Q: What chemical problem does this site pose for a binder?

A: The target, a restriction endonuclease domain-containing protein from unclassified Gemmatimonadota, mixes nonpolar side chains with charged ones across strands, loops and a short stretch of helix. A binder has to cover the greasy parts while leaving charges and backbone groups with either water or a partner.

Q: I have an antibody Fv to start from, numbered sequentially along each chain.

Target: MAGMRWARLQEDVDCKLRRGAWYRVTHVAGLEAIVDVNRRPLAVPSYVIEIVSTPPHTWTVVPQRHGGARLAAELGPRYGVCPSCRHRARLEERARAMTCTRCKGRFDIAWDEDYLGDG

Starting design: VH: EVQLVESGGGLVQPGGSLRLSCAASGFPFSAYTMNWVRQAPGKGLEWVGEIQSELDSYTTHYAESVKGRFTISRDDSKNSLYLQMNSLKTEDTAVYYCARLQAAGPIFNGFKYFIDPWGQGTTVTVSS VL: DIVMTQTPLSLSVTPGQPASISCKSSQSLVKVKNYNHLNWVLQKPGQSPQRLIYEASNRDSGVPDRFSGSGSGTDFTLKISRVEAEDVGVYYCMQTLGRLTFGQGTKLEIK

Predicted starting complex, target first:
Amino acid sequence: MAGMRWARLQEDVDCKLRRGAWYRVTHVAGLEAIVDVNRRPLAVPSYVIEIVSTPPHTWTVVPQRHGGARLAAELGPRYGVCPSCRHRARLEERARAMTCTRCKGRFDIAWDEDYLGDG
Amino acid sequence: EVQLVESGGGLVQPGGSLRLSCAASGFPFSAYTMNWVRQAPGKGLEWVGEIQSELDSYTTHYAESVKGRFTISRDDSKNSLYLQMNSLKTEDTAVYYCARLQAAGPIFNGFKYFIDPWGQGTTVTVSS
Amino acid sequence: DIVMTQTPLSLSVTPGQPASISCKSSQSLVKVKNYNHLNWVLQKPGQSPQRLIYEASNRDSGVPDRFSGSGSGTDFTLKISRVEAEDVGVYYCMQTLGRLTFGQGTKLEIK
């Protein structure tokens, strides 16, 4: 537990990291971090990720302007990403917390976080 | 202690084939895009090609000058990078370096940071 | 492919004097924030290339502070405030935004 870190994209880039999803960090070295993507290592630039040392426990609210039209039709103008299993889910309007249908975890929704905000 | 060591260079006739190897140590090799860069005698650096990580399905890209003749592969279990060179021409004469693309692989829409480290190089001479 | 153009291609400098090398790219090397995908490498005689400057202006570990990089977008400069004998070699700019491409190289000699 001590020394464990997690990373989430903080720039709107097309890559193998899911927007809003948290990944375990196995190594941090200045300009880059090595993250675990489905049991495979991936080197990512430090400037595109946010790294935290406390296990993530809130749904990320992702605005659809950074996704495709298909996700917008399926999930609405904003969607949640589970902090535990990275499942994308429709957000329950006005809900403080939501249970992930995939992993069954219950987590608060980070409504006040301006994730990938920029209009 | 991050190191890249090339091997397999030598003298070969035009039309011949040669396989270069690059042994990596001191870093998690499988996390990185790897590159081959060459330098003809008295000339500048020329990119030869790249091979991406398993997450990008080991996708390869090549300079136009070698496309169709050279094949890049990797074996992550052996921390090794390879360059298979076929139909060699005299203009392929060069020192060949393997090099790590540090930080951003091509899965970030072409985001690449810099090349470090570089190997010591292996010499390929194509002449009759 | 992104074309990198260096000037001058050869430079002969009296020890202790400054040197300046220009590198221009055929398109902007900035994609996200102010991160410039421009690097400088030095190839000393008989050696493999080694990293000198990354992200246009950041010196690599162990690089003396007489080396400085500047510029953004398409126009970049490497400066050596006081050239020393160990600075001899060929300097390349290199972009990492697309498929790797290099400038032609600038050979630095001591006069």
């Amino acid at each position: 537990m001590a020394g464990m870190r997690w990373a989430r994209l903080q720039e709107d880039v097309d890559c193998k990291l899911r927007r809003g999803a948290w990944y375990r960090v196995t190594h941090v070295a200045g300009l880059e971090a090595i993250v675990d993507v489905n049991r495979r290592p991936l080197a990512v630039p430090s400037y595109v990720i946010e790294i935290v040392s406390t296990p993530p426990h809130t749904w990320t609210v992702v605005p659809q302007r950074h996704g495709g039209a298909r996700l917008a039709a399926e999930l609405g103008p904003r969607y949640g990403v589970c902090p535990s299993c990275r499942h994308r889910a429709r957000l329950e309007e006005r809900a403080r917390a939501m249970t992930c249908t995939r992993c069954k975890g219950r987590f608060d929704i980070a409504w006040d976080e301006d994730y990938l905000g920029d209009g | 202690e991050v190191q890249l060591v090339e091997s397999g260079g030598g003298l070969v006739q035009p039309g011949g084939s040669l396989r270069l190897s690059c042994a990596a140590s001191g870093f998690p090799f499988s996390a990185y895009t790897m590159n081959w860069v060459r330098q003809a005698p008295g000339k500048g650096l020329e990119w030869v090609g790249e091979i991406q990580s398993e997450l990008d399905s080991y996708t390869t890209h090549y300079a136009e000058s070698v496309k169709g003749r050279f094949t890049i592969s990797r074996d992550d279990s052996k921390n090794s990078l390879y360059l298979q060179m076929n139909s060699l021409k005299t203009e392929d004469t060069a020192v060949y370096y393997c090099a790590r693309l540090q930080a951003a692989g091509p899965i970030f829409n072409g985001f690449k940071y810099f090349i470090d480290p570089w190997g010591q190089g292996t010499t390929v001479t194509v002449s009759s | 492919d992104i074309v990198m153009t260096q000037t001058p291609l050869s430079l002969s400098v009296t020890p202790g004097q400054p040197a300046s090398i220009s590198c221009k790219s055929s398109q902007s090397l900035v994609k996200v924030k102010n991160y410039n995908h421009l690097n400088w490498v030095l190839q000393k005689p008989g050696q493999s290339p080694q990293r000198l400057i990354y992200e246009a202006s950041n010196r690599d570990s162990g690089v003396p502070d007489r080396f400085s990089g500047s510029g953004s977008g398409t126009d970049f400069t490497l400066k050596i405030s006081r050239v020393e004998a160990e600075d001899v070699g060929v300097y390349y700019c290199m972009q990492t935004l697309g498929r790797l491409t290099f400038g032609q190289g600038t050979k630095l000699e001591i006069k």

How should I read your answers?

A: Every structure and outcome is computed, so claims about binding describe predicted interface quality, with no experiment behind them. H: and L: mark the binder's heavy and light chains, and unprefixed residues belong to the target. Each trial is compared with the working design, the best so far.

Q: Does H:Y113N favour binding or disfavour it?

A: Neither, the prediction suggests. This CDR-H3 tyrosine lies against L31, P45 and Y47, whereas asparagine only grazes Y47. A salt bridge appears elsewhere, between H:D56 and K16, and may offset the lost packing. The starting design stays as the working design.

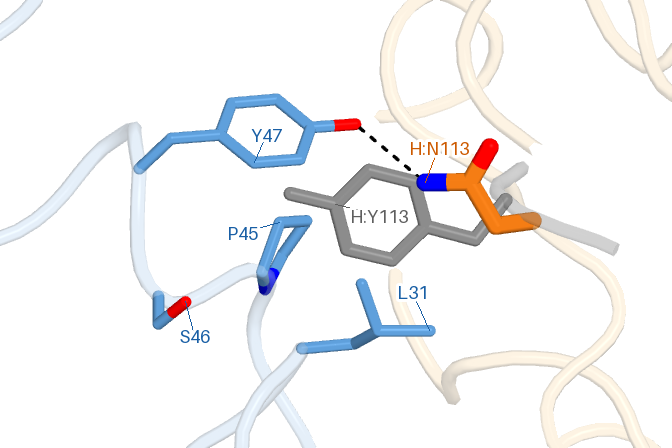
H:Y113N is shown with the old side chain in gray, the new one in orange, and target residues L31, P45, S46 and Y47 in blue. Each close-up shows one of several predicted models, with close polar atoms joined by dashes; some don't hold up in repeat predictions, and the text doesn't count them.

Q: Is binding increased, decreased or unchanged with H:Y32F+H:A103M?

A: Decreased, as modelled. In CDR-H1, H:Y32 hydrogen-bonds to E32 and also contacts I34 and A43, while H:A103 in CDR-H3 skims E32, A43, V44 and P45. The variant cannot be placed reliably. Losing the tyrosine hydroxyl or crowding in a methionine could each be responsible, and neither mutation is kept.

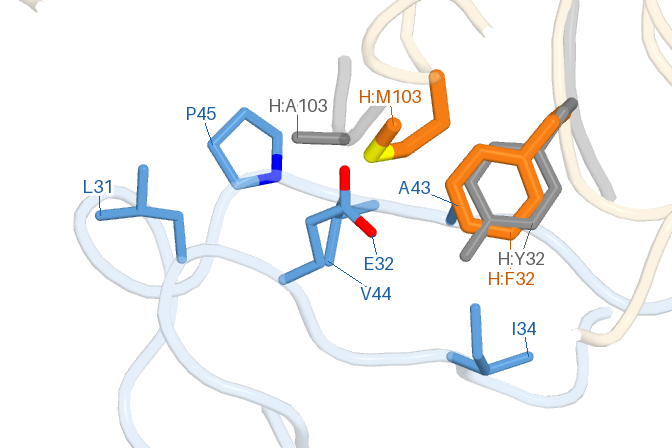
H:Y32F+H:A103M is shown with E32, I34, A43, V44 and P45.

Q: Would H:L55V make this a worse binder or a better one?

A: Better, by prediction. Leucine at this CDR-H2 position meets V37, R40 and L42. Valine keeps all three and adds K16, although H:I107 loses K16 and L42, and H:F108 loses C15. The shorter, branched side chain may fit more neatly among the nonpolar residues and the carbon stems of the charged ones. This becomes the working design.

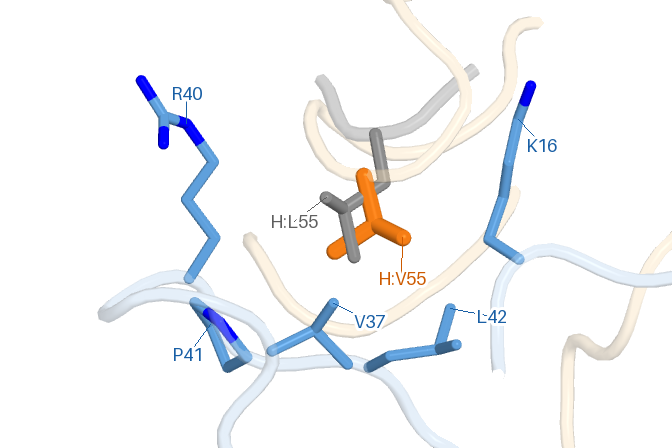
H:L55V appears beside K16, V37, R40 and L42.

Q: Judge the L:Y54K variant: does binding drop?

A: Yes, predicted binding drops. This framework tyrosine rests on L31, which lysine hardly reaches. A flexible, charged side chain probably covers leucine less well than a ring does, so the tyrosine stays.

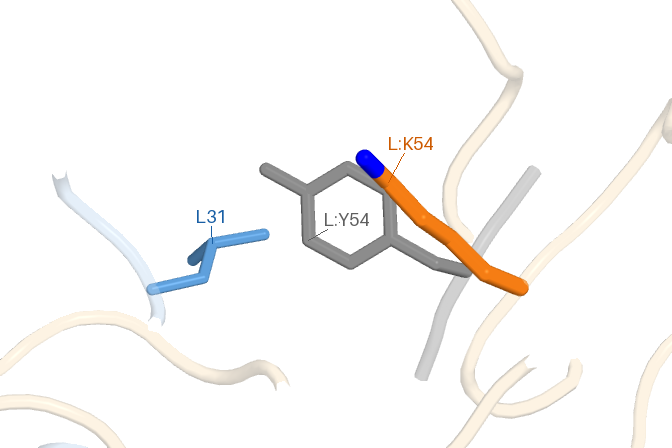
L:Y54K is shown with target residue L31.

Q: Could H:E54Y+L:Y35G weaken the interaction?

A: Yes, it is expected to weaken it greatly. H:E54 in CDR-H2 forms a salt bridge with R40, and L:Y35 in CDR-L1 leans on Y47. The mutations remove the charge from one and the whole side chain from the other. No dependable pose emerges, the two effects cannot be separated, and the pair is dropped.

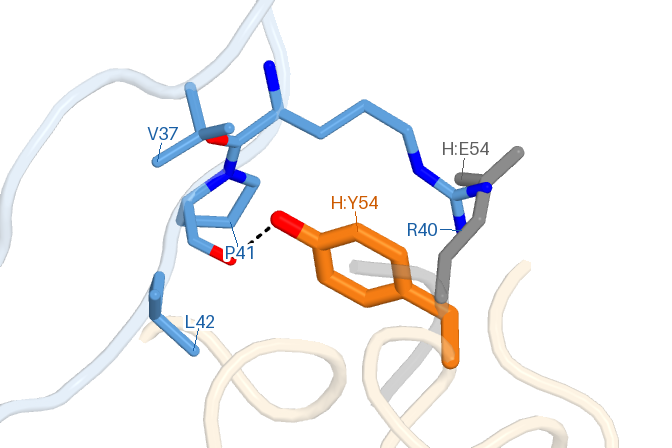
H:E54Y is shown near V37, R40, P41 and L42.

Q: Weaker or stronger: the binder with H:G105D+L:Y54D?

A: Far weaker, as computed. H:G105 in CDR-H3 has no consistent target contact, and L:Y54 covers L31. The variant's placement is uncertain, but aspartate beside leucine may be a mismatch, much as lysine seems to be. Replacing glycine could also strain the loop. The working design stands.

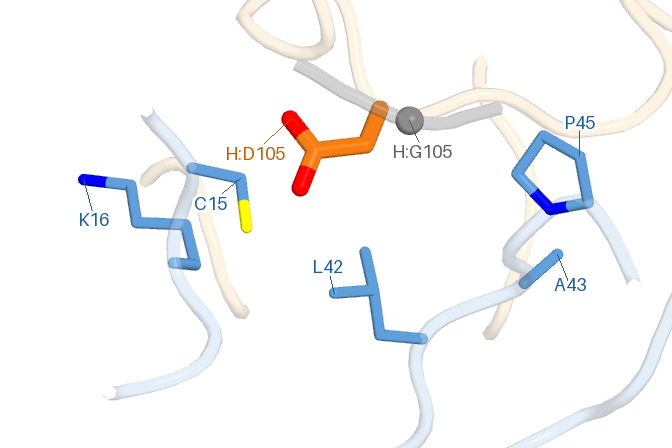
H:G105D appears with C15, K16, L42, A43 and P45.

Q: Is binding favoured or disfavoured by H:Y113I?

A: Neither, it seems from the prediction. Tyrosine here contacts L31 and Y47, while isoleucine just brushes P45, and H:F111 loses its contact with Y47. The contacts do not explain why this costs so little. Tyrosine is retained.

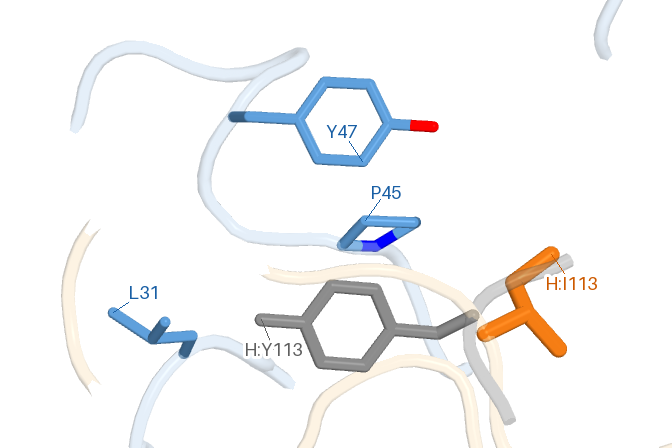
H:Y113I is shown with L31, P45 and Y47.

Q: How would you classify the effect of H:Q102L+H:Y113W on binding?

A: Predicted binding is increased. In CDR-H3, leucine gives up glutamine's hydrogen bond to E32 but still touches that residue, and adds A43 and P45. Tryptophan keeps L31 and Y47 and also reaches P45. Nearby, H:A31 gains packing against A43, while H:A103 loses P45. Broader nonpolar coverage may outweigh the lost bond, though neither mutation can be credited alone. Both enter the working design.

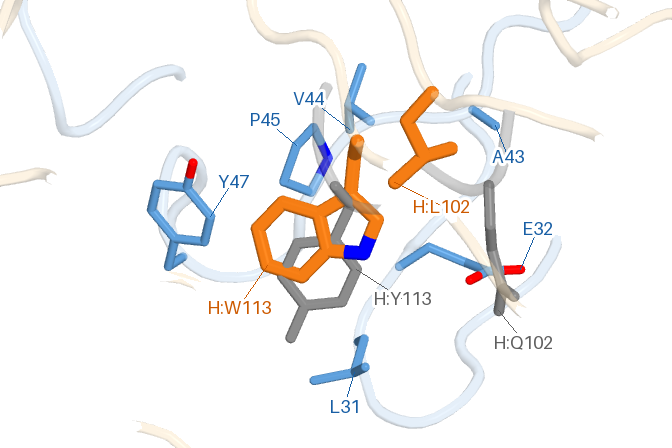
H:Q102L+H:Y113W is shown among L31, E32, A43, V44, P45 and Y47.

Q: Hypothetically, would H:A31F+H:D56N make binding worse or better?

A: Far worse, in the model. H:A31 in CDR-H1 nestles among I34, P41, L42 and A43, with a backbone hydrogen bond to A43. H:D56 in CDR-H2 lies against K16. The variant has no trustworthy pose. Phenylalanine may be too bulky, and asparagine removes a negative charge beside lysine. Neither is carried forward.

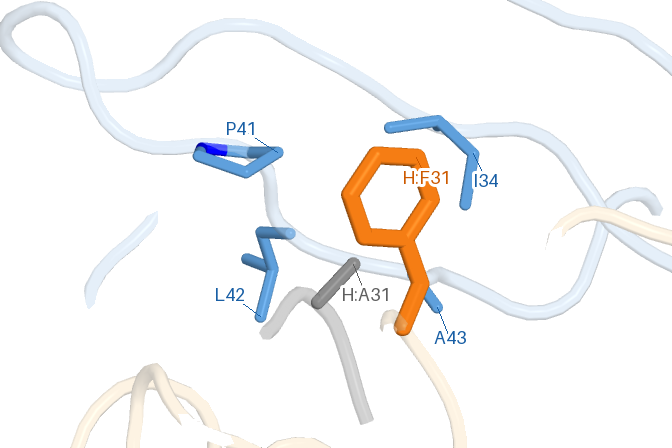
H:A31F appears with I34, P41, L42 and A43.

Q: Does binding drop with H:S30K+H:F111W?

A: No, it is predicted to hold steady. In CDR-H1, lysine settles against P41, which serine only grazes. In CDR-H3, tryptophan keeps phenylalanine's contacts with V13 and V48 and adds P45. The extra contact brings no clear benefit, so the working design is unchanged.

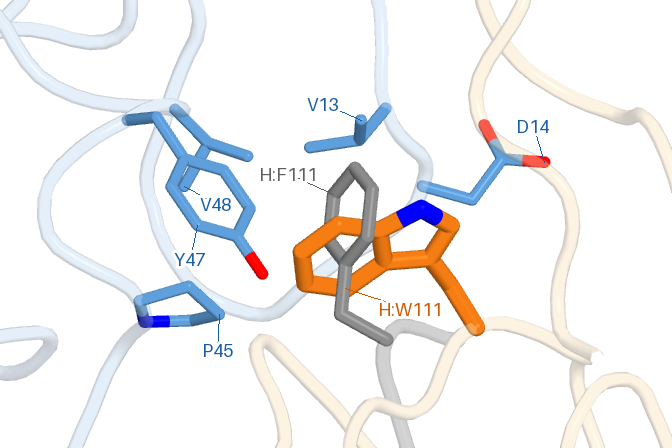
H:F111W is shown with V13, D14, P45, Y47 and V48.

Q: Could H:A31K weaken the interaction with the target?

A: Yes, the prediction is for a large loss. Alanine's methyl group fits closely where the binder's backbone pairs with A43, and the lysine variant cannot be positioned with confidence. A long side chain probably pushes the two backbones apart. Alanine stays.

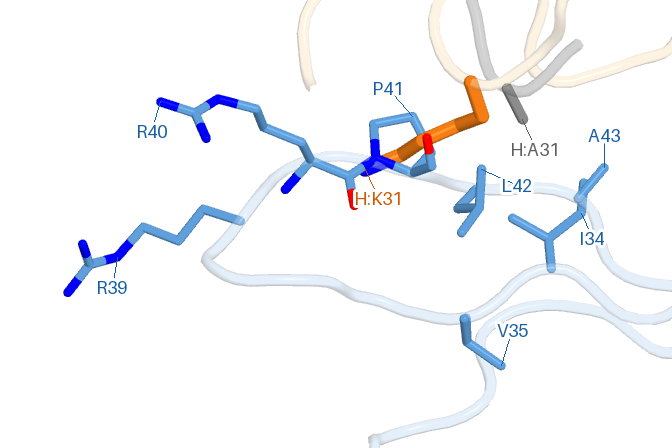
H:A31K is laid onto the earlier design's pose, with I34, R40, P41, L42 and A43.

Q: Weaker or stronger: H:A31F alone?

A: Much weaker, as modelled. Again, no reliable arrangement replaces alanine's close packing and backbone bond. This mutation is enough to account for the result of its pairing with H:D56N, whose own effect remains unknown. Since an aromatic and a charged residue both fare badly, size is the likely problem, and alanine is kept.

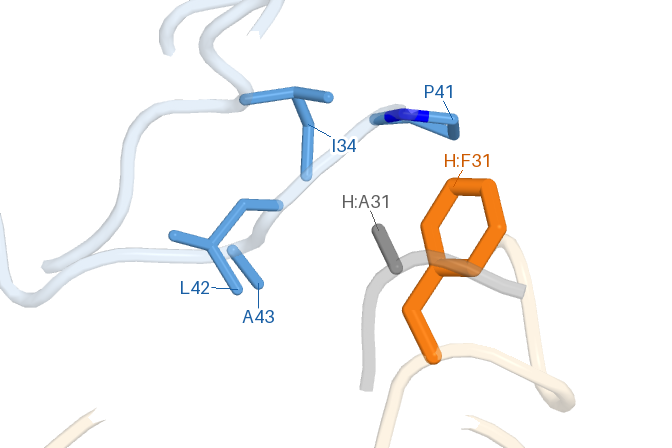
The single mutation H:A31F is shown with I34, P41, L42 and A43.

Q: Does H:P106H+H:W113Y favour binding or disfavour it?

A: It strongly favours it, by prediction. Proline in CDR-H3 only skims D14 and C15, whereas histidine makes a backbone-to-backbone hydrogen bond with D14. Proline lacks an amide hydrogen and restricts the backbone, so replacing it may let the loop pair with the target. The restored tyrosine keeps tryptophan's contacts with L31 and P45 but loses Y47. The new bond is a plausible cause, although the trial does not isolate it. Both mutations join the working design.

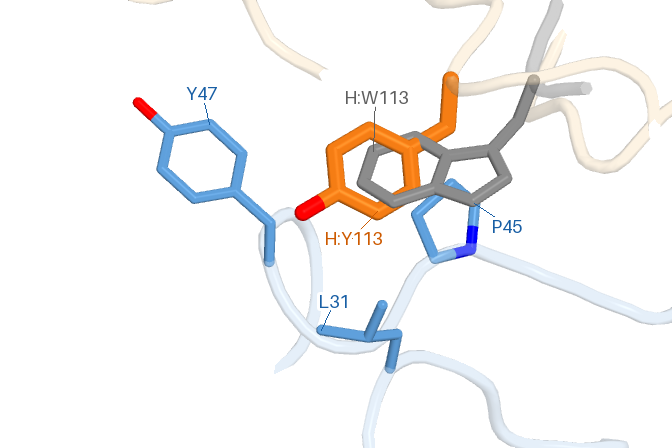
H:W113Y appears beside L31, P45 and Y47.

Q: With H:V55A, is binding increased, decreased or unchanged?

A: Computed binding is decreased. Valine touches K16, V37, R40 and L42, and alanine reaches only L42. Taken with the leucine result, this suggests that an intermediate size fits best. Valine remains.

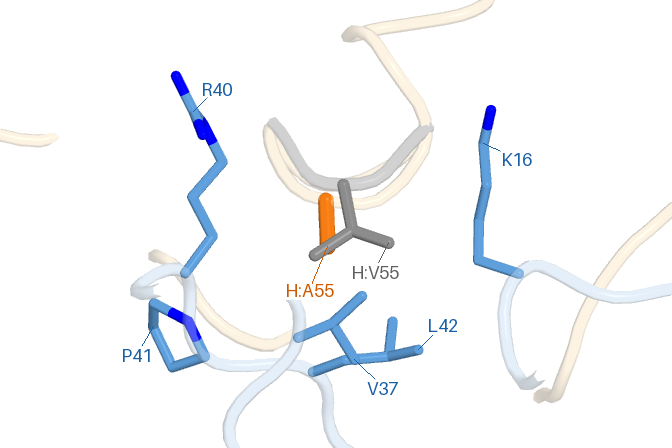
H:V55A is shown with K16, V37, R40 and L42.

Q: Would H:R100L+H:H106I make the binder worse or better?

A: Far worse, the prediction says. In CDR-H3, arginine lightly touches E32, while leucine makes no lasting target contact. Isoleucine loses the backbone bond to D14, and H:Y113 slips off P45. Isoleucine has an amide hydrogen, so that alone may not secure the bond. Its branching, or the loss of arginine's charge, could shift the loop. Neither mutation is kept.

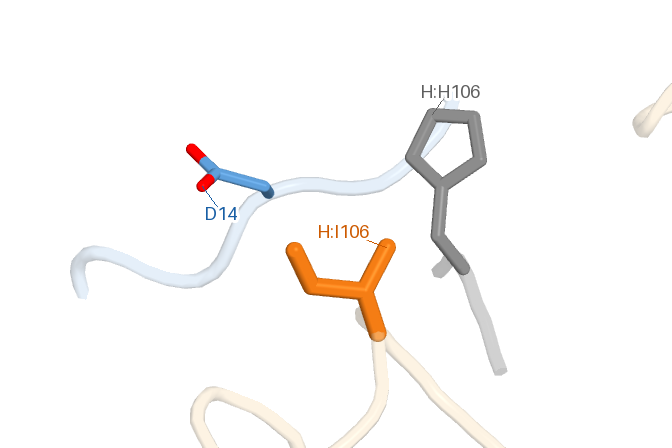
H:H106I is shown with D14.

Q: Which design ranks highest overall?

A: The one that differs from the start by H:L55V+H:Q102L+H:P106H. It is predicted to bind far better than the starting design, and its interface is modelled with confidence.

Final design: VH: EVQLVESGGGLVQPGGSLRLSCAASGFPFSAYTMNWVRQAPGKGLEWVGEIQSEVDSYTTHYAESVKGRFTISRDDSKNSLYLQMNSLKTEDTAVYYCARLLAAGHIFNGFKYFIDPWGQGTTVTVSS VL: DIVMTQTPLSLSVTPGQPASISCKSSQSLVKVKNYNHLNWVLQKPGQSPQRLIYEASNRDSGVPDRFSGSGSGTDFTLKISRVEAEDVGVYYCMQTLGRLTFGQGTKLEIK

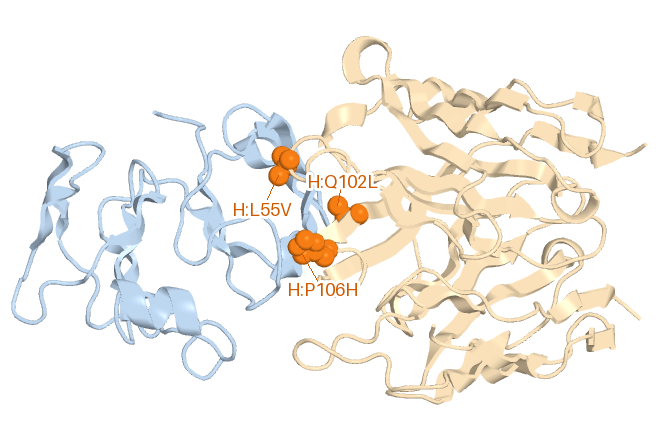
The whole final complex is shown with the target in pale blue, the binder in pale orange, and side chains that differ from the start as orange spheres.

Q: What does this target want from a binder?

A: The predictions favour backbone pairing supported by well-fitted nonpolar packing. That means a small alanine at H:31 against A43, a mid-sized valine at H:55 near V37 and L42, and a tyrosine ring at L:54 over L31. On the evidence of paired mutations, they also favour histidine at H:106 for the backbone bond to D14, leucine at H:102 near P45, and keeping H:E54 opposite R40, H:Y32 at E32 and L:Y35 on Y47. H:113 tolerates several side chains. They argue against bulk at H:31, trimming H:55 to alanine, and placing a charge at L:54.